Scientist: Which part of the target's surface does the binder cover?

Colleague: The target is a DUF2283 domain-containing protein, possibly just one domain of it, and the binder is an antibody Fv. The light chain lies mainly over a short loop between strands, while the heavy chain covers a longer loop and reaches a lysine in a helix. All structures and outcomes here are computed, not measured.

Scientist: The target sequence is: MNESIEVTYYIKTLEGLFLTNIPKEPSDATYHASRPREYNGLENVNVDWEKHLVVVIETITHKKYKTVSPSELEVIESD

The starting design is: VH: EVQLVQSGPELKKPGASVKVSCKASGYTFTDHAINWVRQAPGQGLEWMGWIEVDDGEPTYADDFKGRFVFSLDTSVSTAYLQISSLKAEDTAVYYCERLSETSNWGQGTLVTVSS VL: DIQVTQSPSSLSASVGDRVTITCITSTDVDQFLNWYQQKPGKVPKLLISGGSRLKPGVPSRFSGSGSGTDFTLTISSLQPEDVATYYCLQLGNDYRTFGQGTKVEIK

Computed backbone of the complex, before any changes:
Amino acid sequence: MNESIEVTYYIKTLEGLFLTNIPKEPSDATYHASRPREYNGLENVNVDWEKHLVVVIETITHKKYKTVSPSELEVIESD
Amino acid sequence: EVQLVQSGPELKKPGASVKVSCKASGYTFTDHAINWVRQAPGQGLEWMGWIEVDDGEPTYADDFKGRFVFSLDTSVSTAYLQISSLKAEDTAVYYCERLSETSNWGQGTLVTVSS
Amino acid sequence: DIQVTQSPSSLSASVGDRVTITCITSTDVDQFLNWYQQKPGKVPKLLISGGSRLKPGVPSRFSGSGSGTDFTLTISSLQPEDVATYYCLQLGNDYRTFGQGTKVEIK
């Protein structure tokens, strides 16, 4: 397998502010204007969801394999 | 209940410095960024930048990189705007704003720069 | 940088008229555009967030529409207390950009 997909999230208000904590209650929520927090899941995040949007982040990792002789690598070059 | 109270008007000469204060109350100061907005007489609103209050990291609009410095004193829930090497074109009302869903503004601070 | 072009720069209309103000952004800002009202001598007031979400206490004659690059503020029936300058603000990136403003007056 040479490809994997991971899903994470940003959470932002309609005003474009990024949630930065995992609030137990909506009044505990904290925000940044930039530098968002990536969330792995939403089930423990207690906000007023009518006032928030979710940005879905798909991270795709593609592995490429290339076999070379040692003399083709910079780190093995001798002089 | 959320209030941002700014320092009073300033009259300065070119080349001087000024420091505008913005004292916040009615909320946890470190939970929200403080935005700075300029309005020259008879002109529109001009975004200057903001400061993240939890760690003090500022972001400046391109036109405000240099002579304009945002700072904080979290012990007194106060944000500051400092302008150095004042020029006549710096004459404006300077607003602080709590970045929130409710958008709370200070009353503005007039800085007048004249020779 | 995202450029914001607001039009018109000013308008004069009669009480009861439908008023339309437009903001166009140079790149897609999704739904992230706010509308502010600034009455003479007052601080700006947030009317609409997210392109269309009317803030509590704002009269229902105000509405916002659009997404992406084209946004509209509409006052369905202009009232005397709506005399103000209106600004849009894009917040689709790590920066913010105000439109230049639209001054609304009563004929």

How do we name the residues?

Colleague: H: and L: mark the heavy and light chains, and target residues have no prefix. Numbering is sequential along each chain, with no antibody scheme. Each step is compared with the baseline, the best design so far.

Scientist: What does L:L91D do in CDR-L3?

Colleague: It ranks lower. The leucine packs against E15, whereas the aspartate variant has no reliable pose. Setting one carboxylate beside another probably causes repulsion.

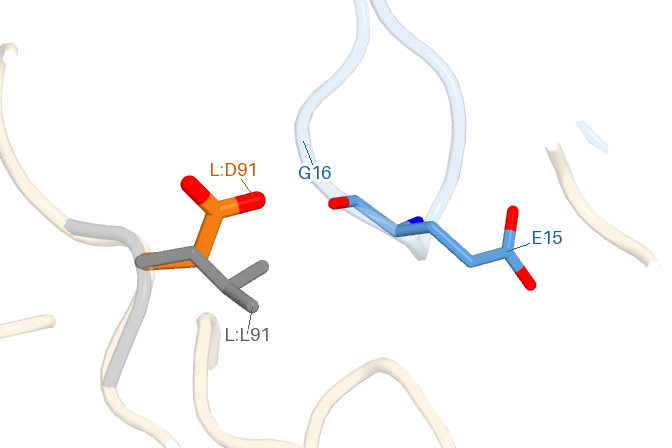
L:L91D near E15 and G16, with the variant laid onto the earlier pose, the old side chain gray, the new one orange and target residues blue. Here and below, any dashes link polar atoms that lie close in one sampled model; the text follows the consensus of the predictions, so the two can differ.

Scientist: And L:G50T, in CDR-L2?

Colleague: That also ranks lower. The glycine makes a backbone-to-backbone hydrogen bond with L14, and with threonine the complex cannot be placed confidently. A branched side chain may obstruct so close an approach.

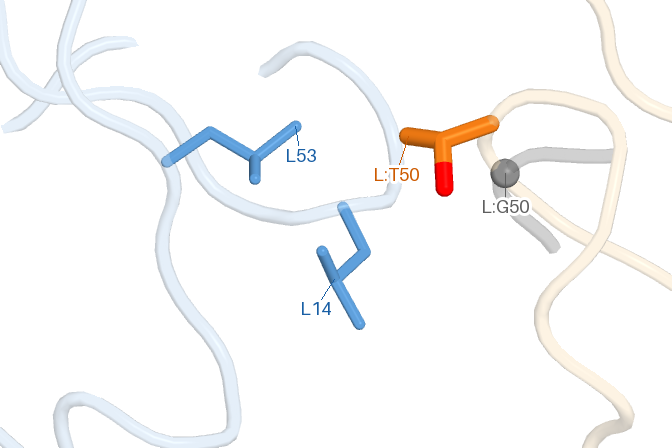
L:G50T shown with the target's L14 and L53.

Scientist: How does H:H32S fare in CDR-H1?

Colleague: It ranks about level, so the baseline stays. The histidine only grazes Y31, and serine makes no consistent contact, so little seems to be lost.

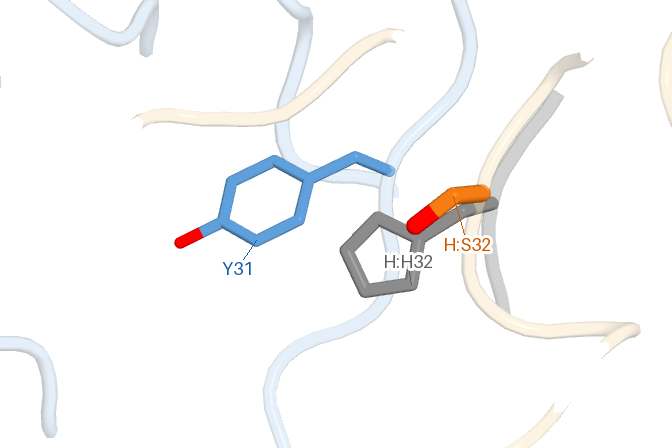
H:H32S beside the target's Y31.

Scientist: What about H:E52I in CDR-H2?

Colleague: The design ranks lower. The glutamate rests against the target's H32 and A33, and hydrogen-bonds to the backbone of A33 and S34 and to the S34 side chain. Isoleucine has no polar group to take over those bonds, which may be why its pose is uncertain.

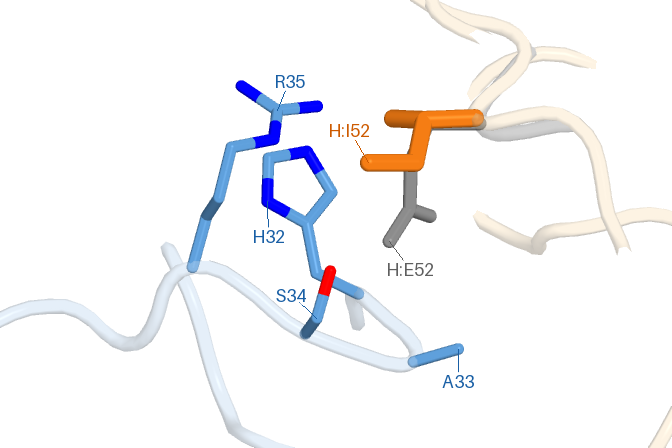
H:E52I laid onto the earlier pose, with the target's H32, A33, S34 and R35.

Scientist: Suppose we reverse a charge in CDR-H3 with H:E101K.

Colleague: Lower again. The glutamate packs against E15 and K51, lying near a like charge on the first and forming a salt bridge with the second. The lysine variant finds no dependable pose. I infer that losing the bridge and facing K51 with a positive charge outweighs any attraction to E15.

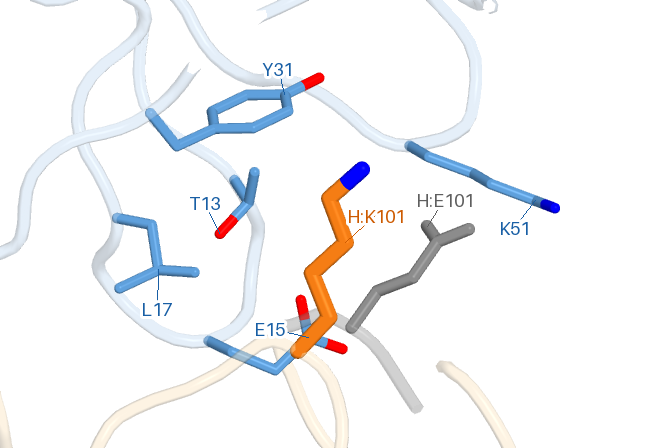
H:E101K among the target's T13, E15, L17, Y31 and K51.

Scientist: What happens with H:E52Q?

Colleague: It falls below the baseline, and no trustworthy pose emerges. Glutamine keeps glutamate's shape but removes the charge and swaps an acceptor oxygen for a donor group. Together with isoleucine, this suggests that the backbone at A33 and S34 prefers a carboxylate, a strong acceptor for backbone NH groups.

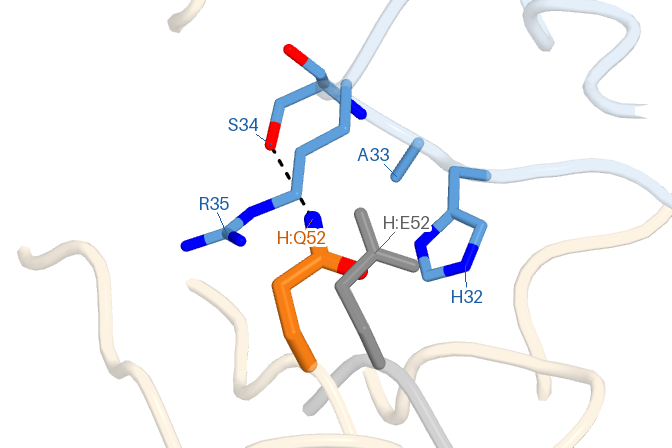
H:E52Q with the target's H32, A33, S34 and R35.

Scientist: And H:H32F?

Colleague: Phenylalanine ranks lower, and the light touch on Y31 gives way to an unresolved pose. Since serine is tolerated, added bulk or lost polarity may be responsible, though the contacts cannot say which.

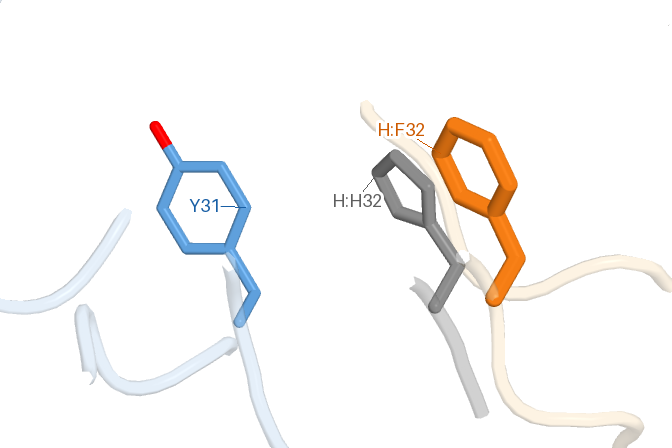
H:H32F next to the target's Y31.

Scientist: Where does L:R96L, in CDR-L3, land?

Colleague: Below the baseline. The arginine only brushes E15 and L17, yet with leucine the docking becomes uncertain. Such faint contacts explain little, but a positive charge near E15 could matter.

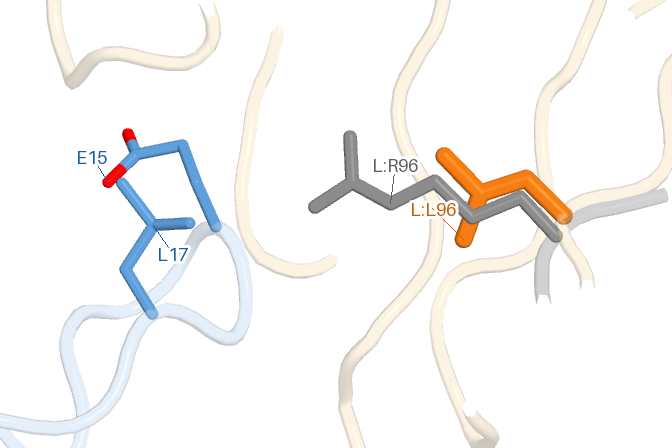
L:R96L with the target's E15 and L17.

Scientist: What comes of H:E57W in CDR-H2?

Colleague: It ranks higher and becomes the baseline. Both residues pack against R35, but the glutamate forms no salt bridge there; that comes from H:D55. Tryptophan's broad ring plausibly offers the arginine a better surface, perhaps with a cation–π attraction.

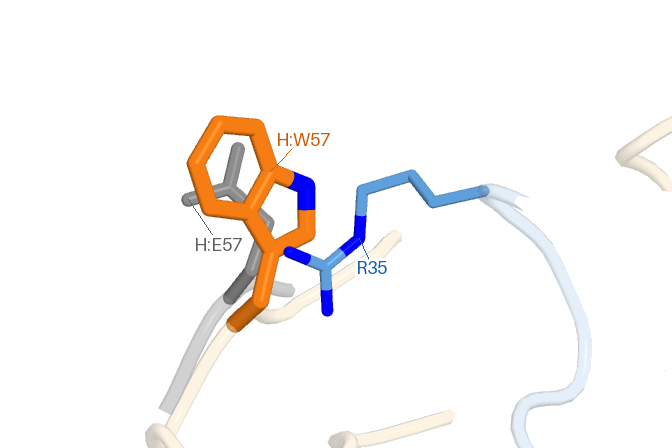
H:E57W beside the target's R35.

Scientist: On that baseline, what does H:D31Q do in CDR-H1?

Colleague: It ranks far higher and is carried forward with H:E57W. The aspartate packs on T30 and pairs its backbone with that of Y31. Glutamine keeps both, adds packing on A29, and hydrogen-bonds to the backbone of S27, D28 and A29, where a short helix runs into the loop. Its longer reach and its amide, which can donate bonds to carbonyls, probably account for the gain.

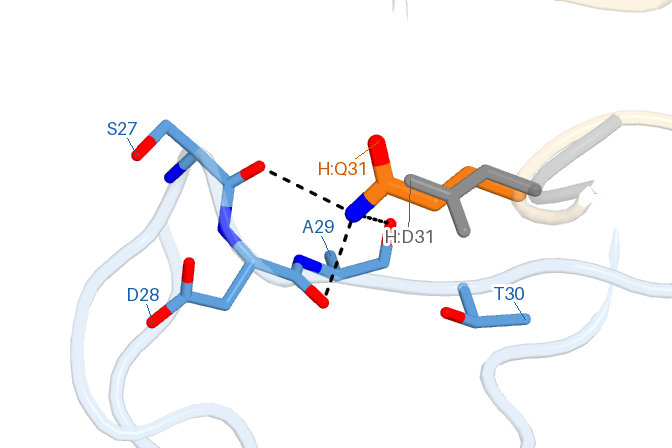
H:D31Q with the target's S27, D28, A29 and T30.

Scientist: How about H:D54P in CDR-H2?

Colleague: That one ranks lower. The aspartate packs against the target's H32 and hydrogen-bonds to it, while proline keeps no lasting contact. Losing the bond is a likely cause, and proline's rigid backbone may also reshape the CDR.

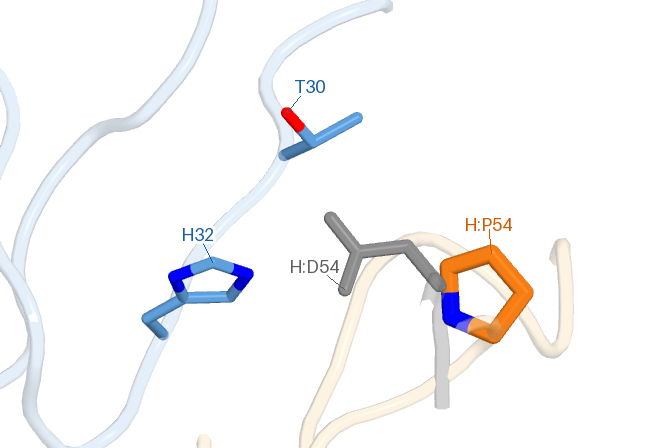
H:D54P near the target's T30 and H32.

Scientist: What is the outcome for L:N34Y in CDR-L1?

Colleague: A lower rank. The asparagine scarcely reaches E15, whereas tyrosine packs against it and bonds to its backbone. L:F32 also gains packing on E15, and L:R53 a bond to the L14 backbone. However, L:S49 and L:L91 stop packing on E15, and H:L99 comes away from L17. The large ring seems to make its own contacts at its neighbors' expense.

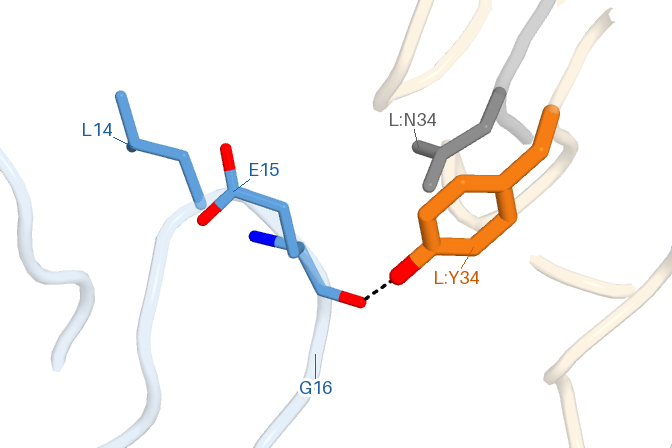
L:N34Y with the target's L14, E15 and G16.

Scientist: And L:L91A?

Colleague: This ranks higher, so it joins H:E57W/H:D31Q in the baseline. Leucine packs on E15, while alanine only skims K12, E15 and G16. Around it, L:N34 gains a hydrogen bond to the E15 backbone, L:R96 gains one to the G16 backbone, and L:S49 packs on L14. A smaller side chain apparently lets the loop settle in, without the negative charge that aspartate brings.

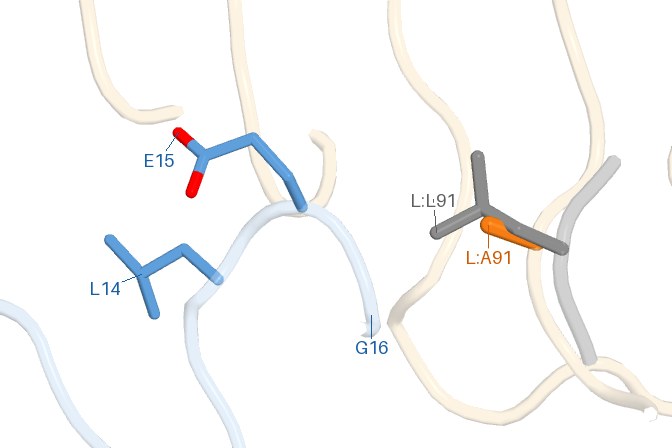
L:L91A with the target's L14, E15 and G16.

Scientist: What does H:D54T give?

Colleague: Much the same rank, and the baseline is unchanged. Threonine preserves both the packing and the hydrogen bond with the target's H32. Set beside proline, it suggests that a hydrogen-bonding side chain matters here more than a charge.

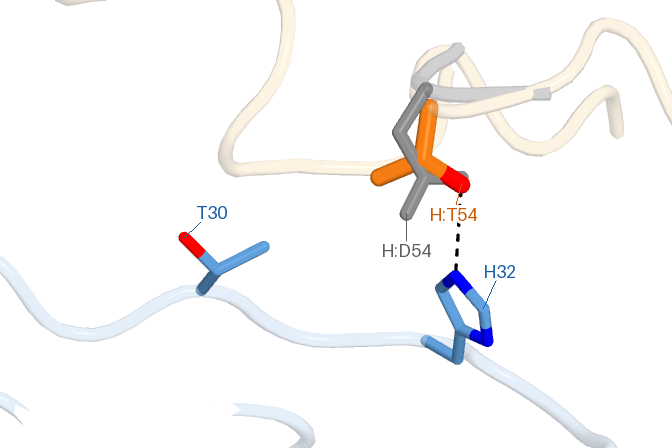
H:D54T near the target's T30 and H32.

Scientist: How does H:S100Y do in CDR-H3?

Colleague: It ranks lower. Serine is only marginally in contact with E15 and L17. Tyrosine packs on Y31, and H:W50 picks up S34, but H:L99 trades its packing on L17 for E15. L:N34Y also loses that L17 contact, so the pairing of leucines may be worth more than what replaces it.

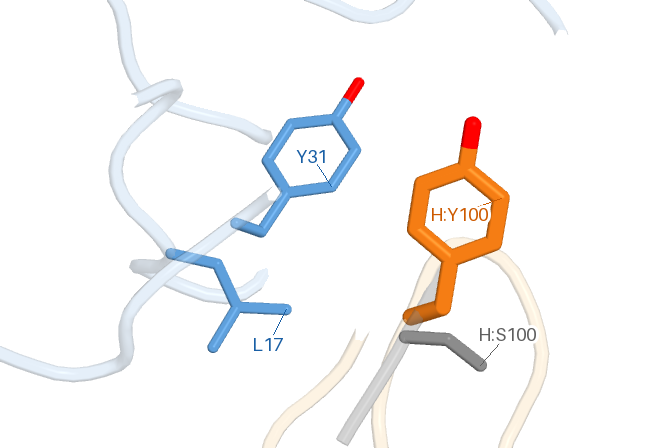
H:S100Y with the target's L17 and Y31.

Scientist: And H:T30L, in CDR-H1?

Colleague: The rank hardly moves, so it is not kept. The threonine just grazes the target's T30, and leucine has no stable contact. This position appears to lie at the rim of the interface.

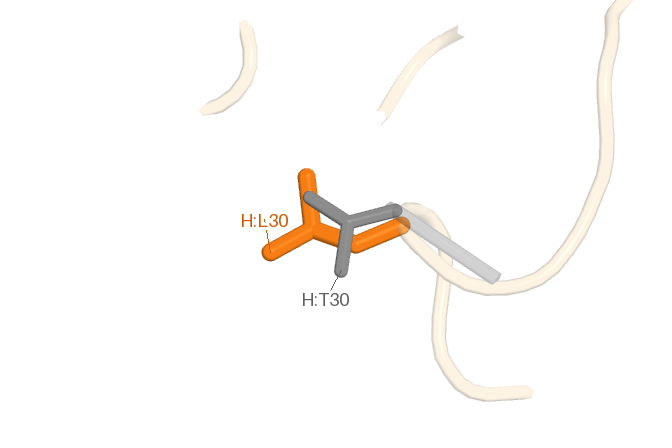
H:T30L, with no target residue close enough to be drawn.

Scientist: What about H:H32L?

Colleague: Leucine ranks lower. In this baseline the histidine packs on Y31, and so does leucine, so the contacts leave the drop unexplained. With phenylalanine also lower and serine level on the starting design, the position may dislike large nonpolar side chains.

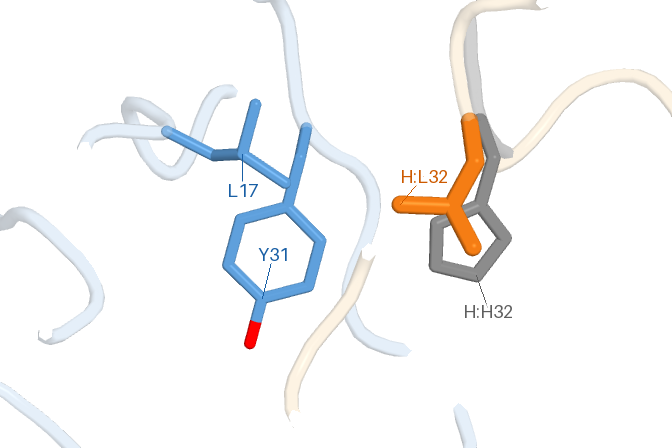
H:H32L with the target's L17 and Y31.

Scientist: Where does L:R53Y, in CDR-L2, come out?

Colleague: About even, and the baseline stands. Tyrosine keeps the packing on L14 but lacks arginine's hydrogen bond to the E50 backbone, and L:R96 loses its bond to G16. Either those bonds contribute little individually, or the ring's fit against L14 compensates.

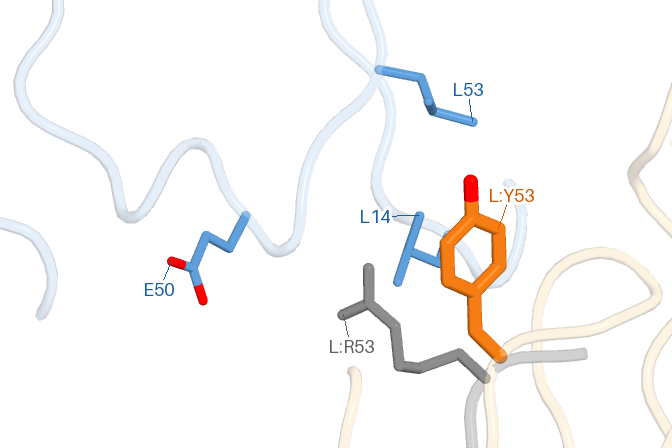
L:R53Y with the target's L14, E50 and L53.

Scientist: Which design is best overall?

Colleague: The one carrying H:D31Q/H:E57W/L:L91A. It ranks far higher than the start and has a confidently predicted interface, though whether it really binds is unknown. Its sequence is: VH: EVQLVQSGPELKKPGASVKVSCKASGYTFTQHAINWVRQAPGQGLEWMGWIEVDDGWPTYADDFKGRFVFSLDTSVSTAYLQISSLKAEDTAVYYCERLSETSNWGQGTLVTVSS VL: DIQVTQSPSSLSASVGDRVTITCITSTDVDQFLNWYQQKPGKVPKLLISGGSRLKPGVPSRFSGSGSGTDFTLTISSLQPEDVATYYCLQAGNDYRTFGQGTKVEIK

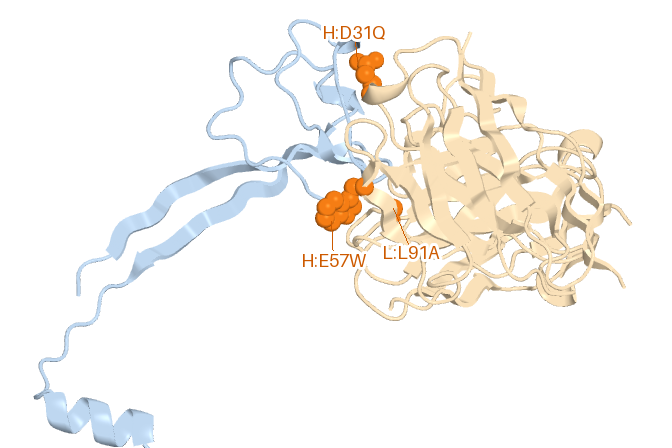
The whole final complex, with the target pale blue, the binder pale orange and the side chains changed from the start as orange spheres.

Scientist: So what does this target want from a binder?

Colleague: Along S27 to R35, the predictions favor hydrogen bonds to the target's backbone. Glutamine at H:31 gives the largest gain, reaching S27 through A29, and glutamate at H:52 serves A33 and S34. The target's H32 suits a small hydrogen-bonding partner at H:54, either aspartate or threonine. R35 pairs well with tryptophan at H:57 alongside the salt bridge from H:D55.

At L14 to G16, they favor room for the loop: glycine at L:50, alanine at L:91 and asparagine at L:34, with arginine kept at L:96. In the final model, L:K55 and the framework residue L:S49 engage E15, and L:F32 covers K12, L14, G16 and L53, though none of those binder positions is varied. Nearby, the predictions favor keeping H:E101 paired with K51 and, by inference, H:L99 against L17.

They weigh against an acid at L:91, lysine at H:101, loss of the carboxylate at H:52, proline at H:54 and large nonpolar residues at H:32. They also disfavor tyrosine at L:34 or H:100, where its new contacts displace existing ones.